# Changing side chains on a minibinder against an alphaproteobacterial lipoprotein

The target is the lipoprotein with Yx(FWY)xxD motif from Alphaproteobacteria.

Target sequence: MNRFFTMTAAATAALTLAACDAYAAGHASSDVKTSDAGYFTDGHDMTLYTFDKDEAGKSNCNAGCAKAWPPLLVESDKPLPEGFSVISRKNGDQQIAYKDQPLYLWIQDKKPGQTTGDGVQGVWHIAKP

Starting minibinder: QLTPEEVADELFGQIKAFSRELEAEGRPELLKRFVDFVLEALNESDFEETLERVRRFIRRARQ

Predicted starting complex, target first:
């Protein structure tokens, strides 16, 4: 009588599914995303901003400015979505831009979903399509 | 002593508070000068030096 069975398989299938789910949750990315609220974020759901003193394709935010508003740097070799491009910073870093507007993070946003950089000094704005 | 993060929090807190003060007092030309001053200081200096320059600007503007 081959009534063991049980063992079967079942157990194995379940384990593999759990492992697959974990990989999706662990990805860090320099990619850009559009949040459910309609503004751009980085791969960690942190809000992105534009700076009114920038020029098309050129960042004018350096030194202490760039420490307060870290440039969104390219980290992946994957293609960017339509409308996004890469610019070179004075120090050689490669910064992501949208429609030639350089993109930044904000040092005082501590958690995903925070938008505390909007309107700072009247020249910083949430980046939107 | 303040950590770099605490210095940044103090700096941007004072920038925000004084900008709101100038808006409330209807002083748009001084607000523009202050914004330009802060942007230049940040591009030239670290947070601690920028904070000292901002504090000095604010004191002079209130005299």
């Amino acid at each position: 009588m081959n009534r063991f069975f049980t063992m079967t398989a079942a157990a194995t299938a379940a384990l593999t599914l759990a492992a697959c789910d974990a990989y999706a949750a662990g990805h860090a990315s320099s990619d850009v995303k559009t949040s459910d609220a309609g503004y751009f974020t980085d791969g960690h759901d942190m809000t992105l901003y534009t700076f009114d003193k920038d020029e098309a394709g050129k960042s004018n935010c350096n030194a202490g400015c760039a420490k307060a508003w870290p440039p969104l740097l390219v980290e992946s070799d994957k293609p960017l979505p339509e409308g996004f491009s890469v610019i070179s910073r004075k120090n050689g870093d490669q910064q992501i831009a949208y429609k030639d507007q350089p993109l930044y993070l904000w040092i005082q946003d501590k958690k995903p979903g925070q938008t505390t950089g909007d309107g700072v000094q009247g020249v910083w704005h949430i980046a939107k399509p | 002593q303040l950590t770099p993060e605490e210095v940044a929090d103090e700096l941007f807190g004072q920038i925000k508070a004084f900008s709101r003060e100038l808006e409330a007092e209807g002083r748009p030309e001084l607000l523009k000068r202050f914004v330009d001053f802060v942007l230049e200081a940040l591009n030239e200096s670290d947070f601690e030096e920028t904070l000292e320059r901002v504090r000095r600007f604010i004191r002079r503007a209130r005299q």

Nothing here comes from an assay: every structure and every effect on binding is a model's prediction.

1. Predicted affinity for the p.Leu39Tyr mutant goes down. Leu39, on the binder's second helix, rests against target Phe51, Lys53 and Val123. Tyrosine keeps Phe51 and Lys53 and hydrogen-bonds to the backbone of target Asn60, but it leaves Val123, and binder Asn43 loses its bond to the backbone of target Asn62. The larger ring seems to disturb more than its new bond repays, and the starting design remains the current lead.

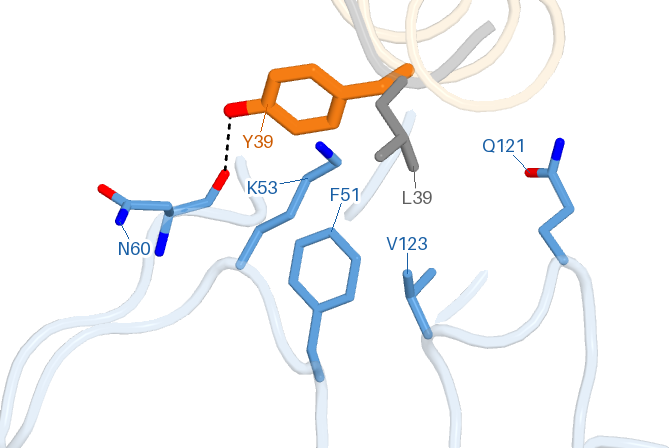
The p.Leu39Tyr change, with the old side chain gray, the new one orange, and target Phe51, Lys53, Asn60, Gln121 and Val123 blue. Throughout, dashed lines are the polar contacts of just the one model drawn; some don't hold up in repeat predictions, and the text doesn't count them.

2. With p.Asp9Thr and p.Glu29Ala in place, the binder is predicted to bind better. On the first helix, Asp9 hydrogen-bonds to target Gln108, which threonine only brushes. Position 29, on the second helix, has no lasting target contact before or after. Binder Ala8 now meets target Ile107, while binder Val35 eases off target Gln121. The new nonpolar contact may help, but neither change can be credited alone. Both enter the current lead.

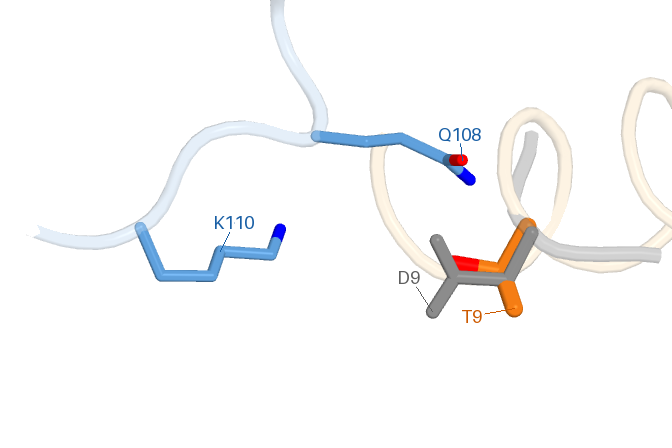
The p.Asp9Thr change beside target Gln108 and Lys110.

3. Following p.Leu39Glu and p.Phe47Asp, the modelled complex shows severely impaired binding. In the current lead, Leu39 covers the patch around target Phe51, and Phe47, on the third helix, lies against target Gly64, Lys67, Ala68 and Ile107. The mutant cannot be placed reliably on the target. Burying carboxylates where hydrophobic side chains sat is probably too costly, and both changes are dropped.

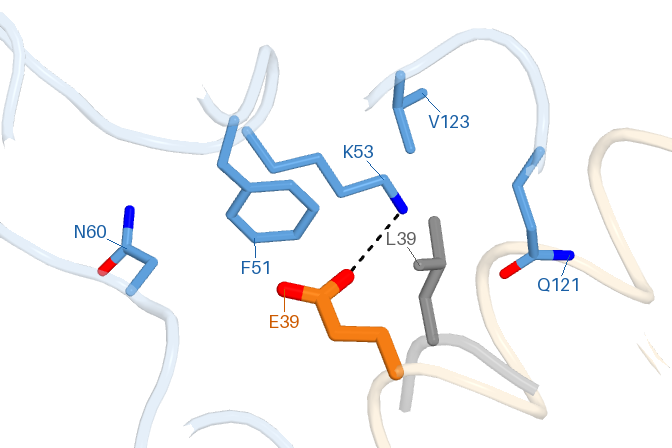
The p.Leu39Glu change with target Phe51, Lys53, Asn60, Gln121 and Val123.

4. Predicted affinity for the mutant carrying p.Ile15Leu and p.Asn43Phe falls steeply. Position 15, on the first helix, contacts target Gln121 either way. On the second helix, Phe43 trades asparagine's hydrogen bond to the target backbone for contact with target Phe51, Lys53 and Cys65. Binder Leu39 loses target Lys53 and Val123, and binder Phe47 loses target Ile107. The new ring may compete for the surface Leu39 uses. The current lead stands.

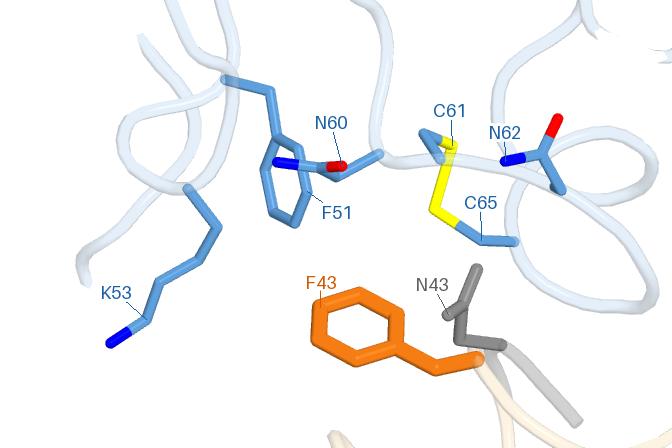
The p.Asn43Phe change with target Phe51, Lys53, Asn60, Cys61, Asn62 and Cys65.

5. With p.Glu5Lys in place, the binder is expected to bind less well. Glu5, on the first helix, forms a salt bridge with target Lys110 in the starting design, but only grazes Lys110 and Ile107 in the current lead. Lysine settles against Ile107, yet a positive charge in the neighborhood of Lys110 may outweigh that gain. Glu5 stays.

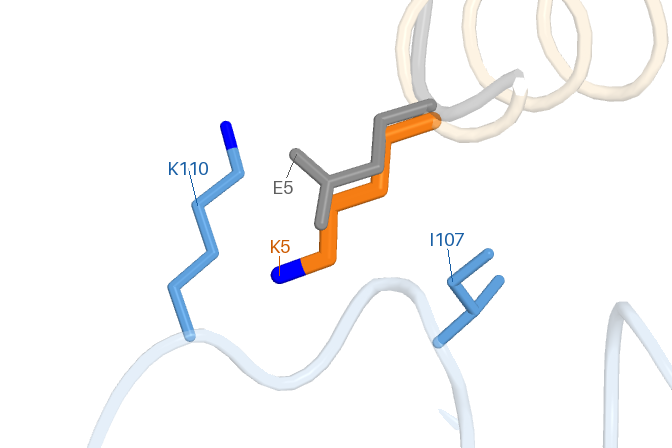
The p.Glu5Lys change beside target Ile107 and Lys110.

6. Following p.Val35Leu, the complex shows weaker computed binding. At this second-helix position, valine and leucine both make only glancing contact with target Gln121, so the contacts do not explain the loss. The current lead keeps valine.

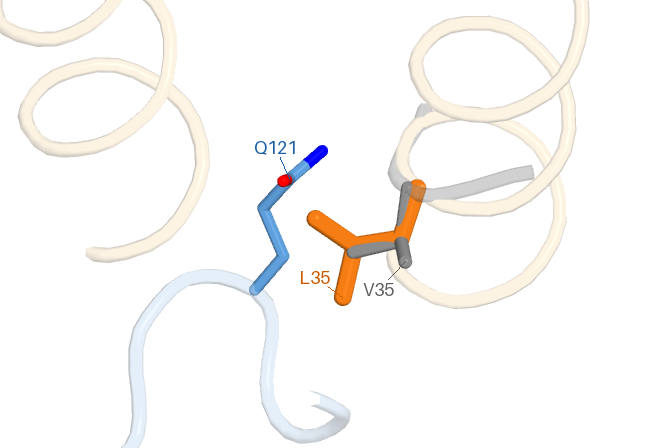
The p.Val35Leu change beside target Gln121.

7. Predicted affinity for the mutant with p.Asp46Gln and p.Phe47Tyr drops sharply. Binder loop residue 46 merely shifts a faint contact from target Gly64 to Lys67. Tyr47 hydrogen-bonds to the backbone of target Gly64 and Ala68, but gives up phenylalanine's packing against Lys67, Ala68 and Ile107. Elsewhere, binder Ser19 gains a bond to target Gln121, binder Lys32 nears the like-charged target Lys53, and binder Ala8, Leu39 and Leu42 all lose contacts. The added polar bonds apparently cannot make up for these costs, and neither change is kept.

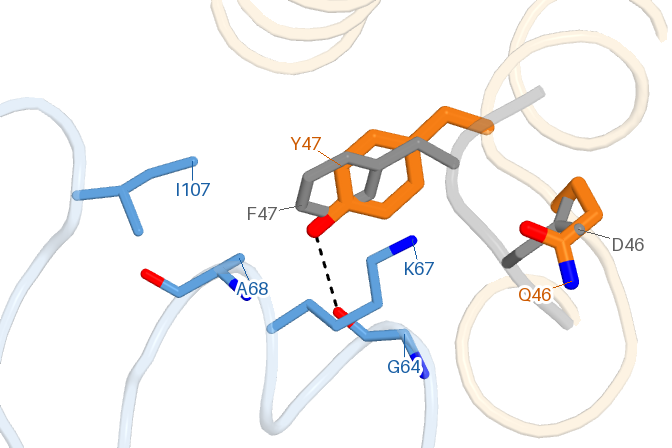
The p.Phe47Tyr and p.Asp46Gln changes with target Gly64, Lys67, Ala68 and Ile107.

8. With p.Leu39Ala and p.Asn43Asp in place, the binder is predicted to bind far worse. Alanine no longer reaches the patch that leucine covers, and Asp43 skims target residues Asn62 to Cys65 without asparagine's hydrogen bond. The binder shifts: its Asp36 gains a salt bridge with target Lys53, while its Leu42 lets go of target Cys65. Removing hydrophobic bulk and a hydrogen-bond donor together probably unseats the second helix. The current lead is unchanged.

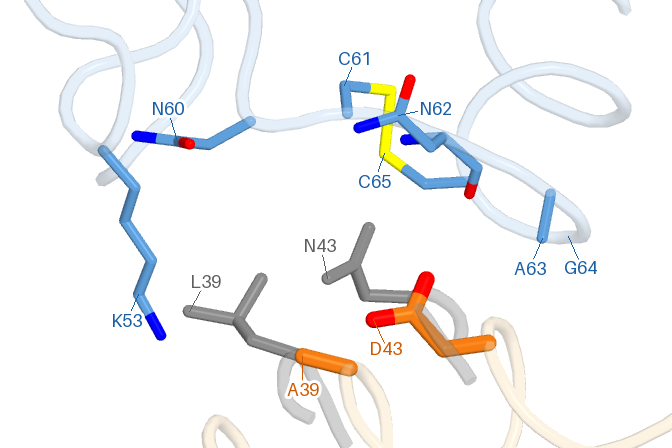
The p.Asn43Asp and p.Leu39Ala changes with target Lys53 and Asn60 through Cys65.

9. Following p.Glu5Trp and p.Asn43His, modelled binding is greatly impaired. Glu5 has only marginal contacts in the current lead, whereas Asn43 bonds to the backbone of target Asn62. No dependable arrangement of the mutant complex emerges, so its contacts cannot be read. Histidine may fit poorly where the small amide sits, though tryptophan could also contribute. Both are discarded.

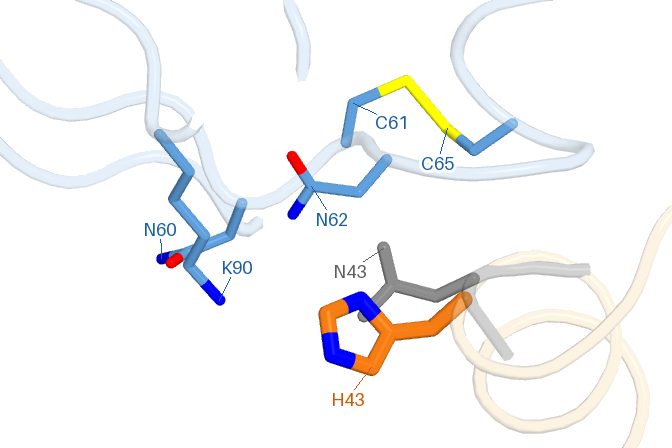
The p.Asn43His change, laid onto the current lead's pose, with target Asn60, Cys61, Asn62, Cys65 and Lys90.

10. Predicted affinity for the p.Leu42Phe mutant goes down a long way. Leu42, on the second helix, nestles against target Gly64 and Cys65, and its backbone hydrogen-bonds to theirs. With phenylalanine, the binder's placement becomes uncertain. Backbone pairing requires a close approach, which a rigid ring plausibly obstructs. Leucine is retained.

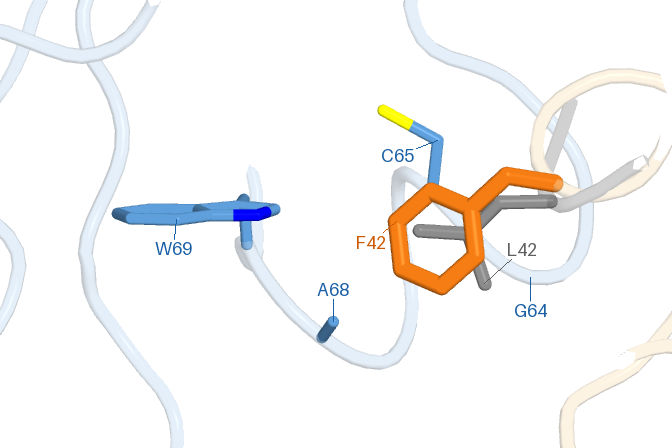
The p.Leu42Phe change with target Gly64, Cys65, Ala68 and Trp69.

11. With p.Leu39Lys in place, the binder is expected to bind much more weakly. Lysine still lies against target Phe51 and Lys53 but loses Val123. Binder Val35 picks up target Gln121 and Val123, and binder Asp36 pairs with Lys53. However, binder Ala8 leaves target Ile107, and binder Ser45 loses a backbone bond to target Gly64. A positive charge likely suits neither this nonpolar patch nor the adjacent Lys53. The current lead keeps Leu39.

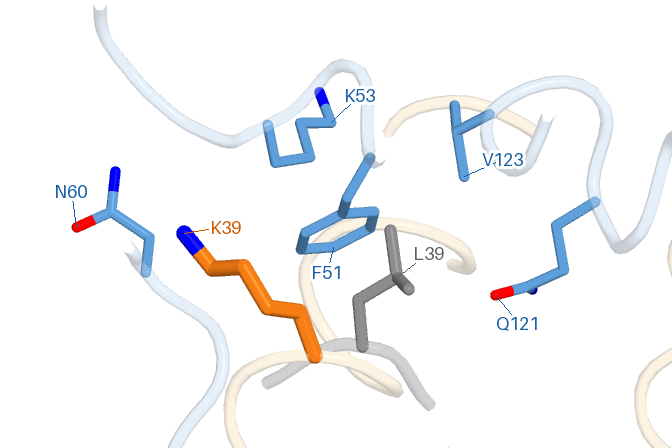
The p.Leu39Lys change with target Phe51, Lys53, Asn60, Gln121 and Val123.

12. Following p.Leu42Tyr, the complex shows far poorer predicted binding. Leucine's snug fit at target Gly64 and Cys65 again gives way to a complex that cannot be modelled with confidence. Since phenylalanine behaves alike, the ring's bulk is a likelier cause than the hydroxyl. The change is set aside.

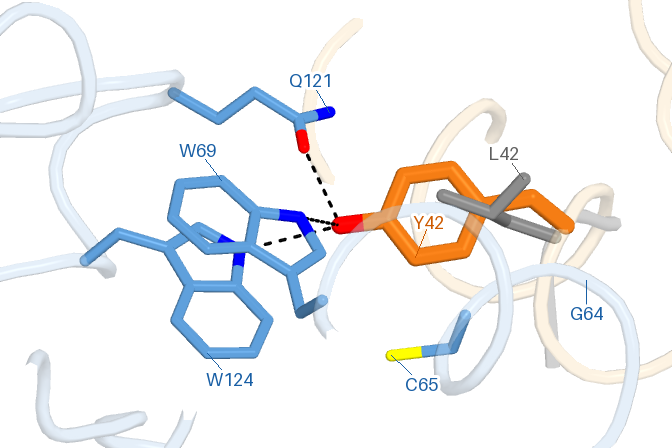
The p.Leu42Tyr change with target Gly64, Cys65, Trp69, Gln121 and Trp124.

13. Predicted affinity for the p.Ala8Val mutant goes up. On the first helix, alanine contacts target Ile107, and valine reaches Gln108 as well. Further along that helix, Lys16 meets target Val120, and Ser19 packs against and hydrogen-bonds to target Gln121. Binder Leu39 loses target Val123, and binder Leu42 and Ser45 lose backbone bonds to target Cys65 and Gly64, respectively. A better-seated first helix appears to outweigh those losses, and Val8 joins the current lead.

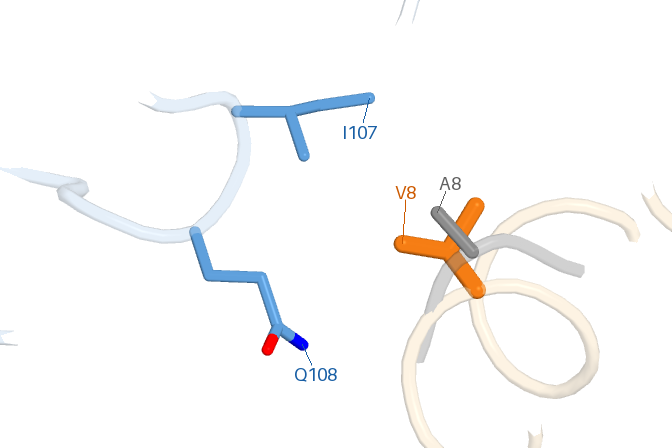
The p.Ala8Val change beside target Ile107 and Gln108.

14. With p.Lys32Ala in place, the binder is predicted to hold the target more tightly. Lys32, on the second helix, puts its positive charge near target Lys53, whereas alanine makes no persistent target contact. Binder Leu42 recovers its backbone bond to target Cys65, and binder Lys16 leaves target Val120. Relief of repulsion is the likely benefit, suggesting that a change can help without touching the target. Ala32 is carried forward.

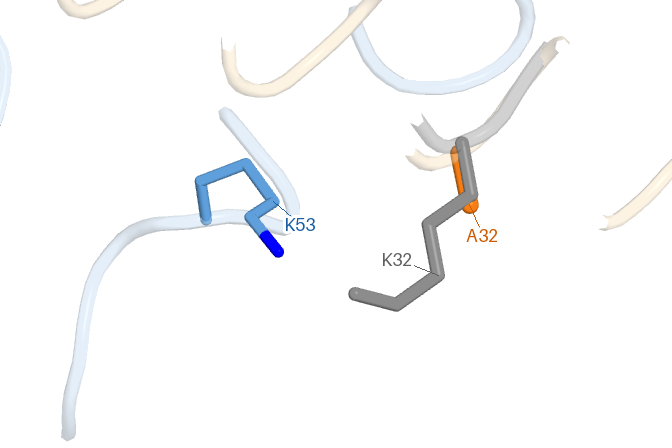
The p.Lys32Ala change beside target Lys53.

15. Following p.Phe47His, modelled binding is essentially unchanged. Histidine preserves packing against target Gly64, Lys67 and Ala68, loses Ile107, and hydrogen-bonds to the Gly64 backbone. Binder Thr9 also gains a bond to target Gln108, and binder Lys16 returns to target Val120. Gains and losses seem to cancel, and the current lead keeps Phe47.

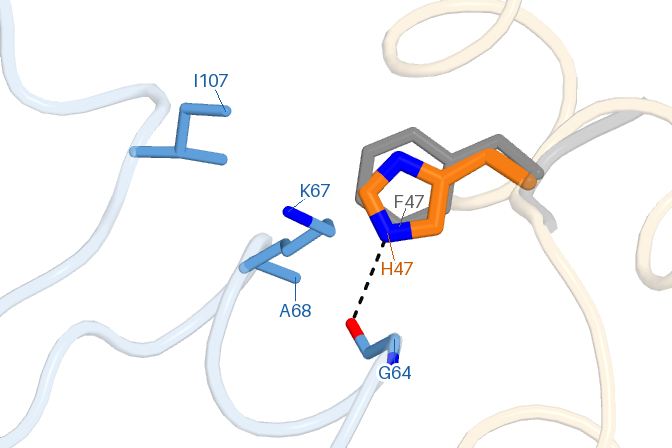
The p.Phe47His change with target Gly64, Lys67, Ala68 and Ile107.

16. Predicted affinity for the mutant with p.Glu5Phe and p.Val38Leu falls markedly. Phe5 presses against target Lys110, which glutamate only grazes, while Leu38, on the second helix, loosens valine's contact with target Gln121. Binder Lys16 gains a bond to the backbone of target Thr116. Against that, binder Ser19 and Leu42 lose their bonds to target Gln121 and Cys65, respectively, and binder Leu39 leaves target Lys53. These scattered losses may explain the result, though neither change is isolated. Neither is kept.

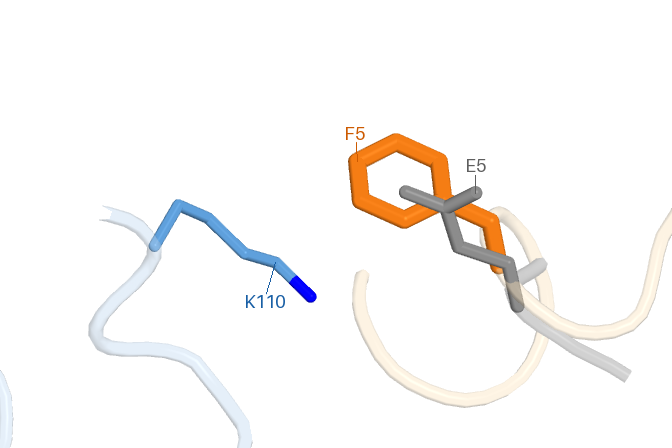
The p.Glu5Phe change beside target Lys110.

The best design overall is mutant 14, which carries p.Ala8Val, p.Asp9Thr, p.Glu29Ala and p.Lys32Ala. It is predicted to bind far better than the starting design, and its interface is modelled with confidence.

Final minibinder: QLTPEEVVTELFGQIKAFSRELEAEGRPALLARFVDFVLEALNESDFEETLERVRRFIRRARQ

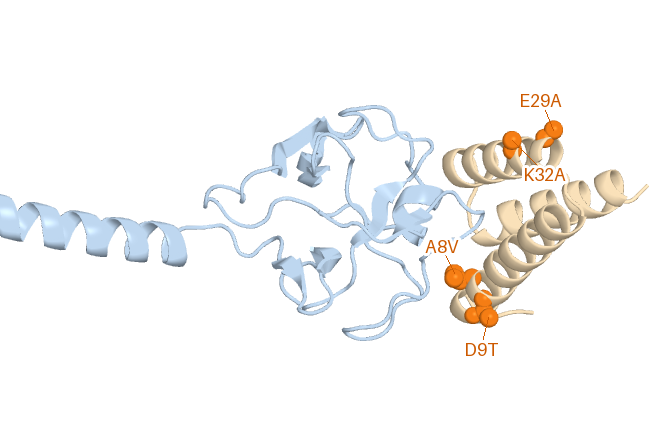
The whole final complex, with the target pale blue, the binder pale orange, and side chains that differ from the start as orange spheres.

For this target, the predictions favor a second helix with compact, closely fitted side chains. Binder Leu39 covers target Phe51, Lys53 and Cys65, and binder Leu42 allows backbone pairing with target Gly64 and Cys65. The small amide of binder Asn43 bonds to the target backbone at Asn60 and Asn62, although its replacements are seen only alongside other changes. Binder Val35 and Val38 lie against target Gln121. Near target Lys53, the favored binder offers an acidic Asp36 and a neutral residue at 32.

On the first helix, the predictions favor a small branched side chain at 8 against target Ile107 and Gln108. The binder's aromatic Phe12, never varied, covers target Ala68 and Trp106, while its nonpolar Ile15 and polar Ser19 engage target Gln121. On the third helix, position 47 suits a ring that stays against target Gly64, Lys67 and Ala68, with phenylalanine and histidine about equal.

The predictions disfavor aromatic rings at binder position 42, charge or tyrosine at 39, leucine at 35, and lysine at 5 or 32, near the target's own lysines. They also give little reward for a new hydrogen bond or salt bridge that comes at the expense of established packing.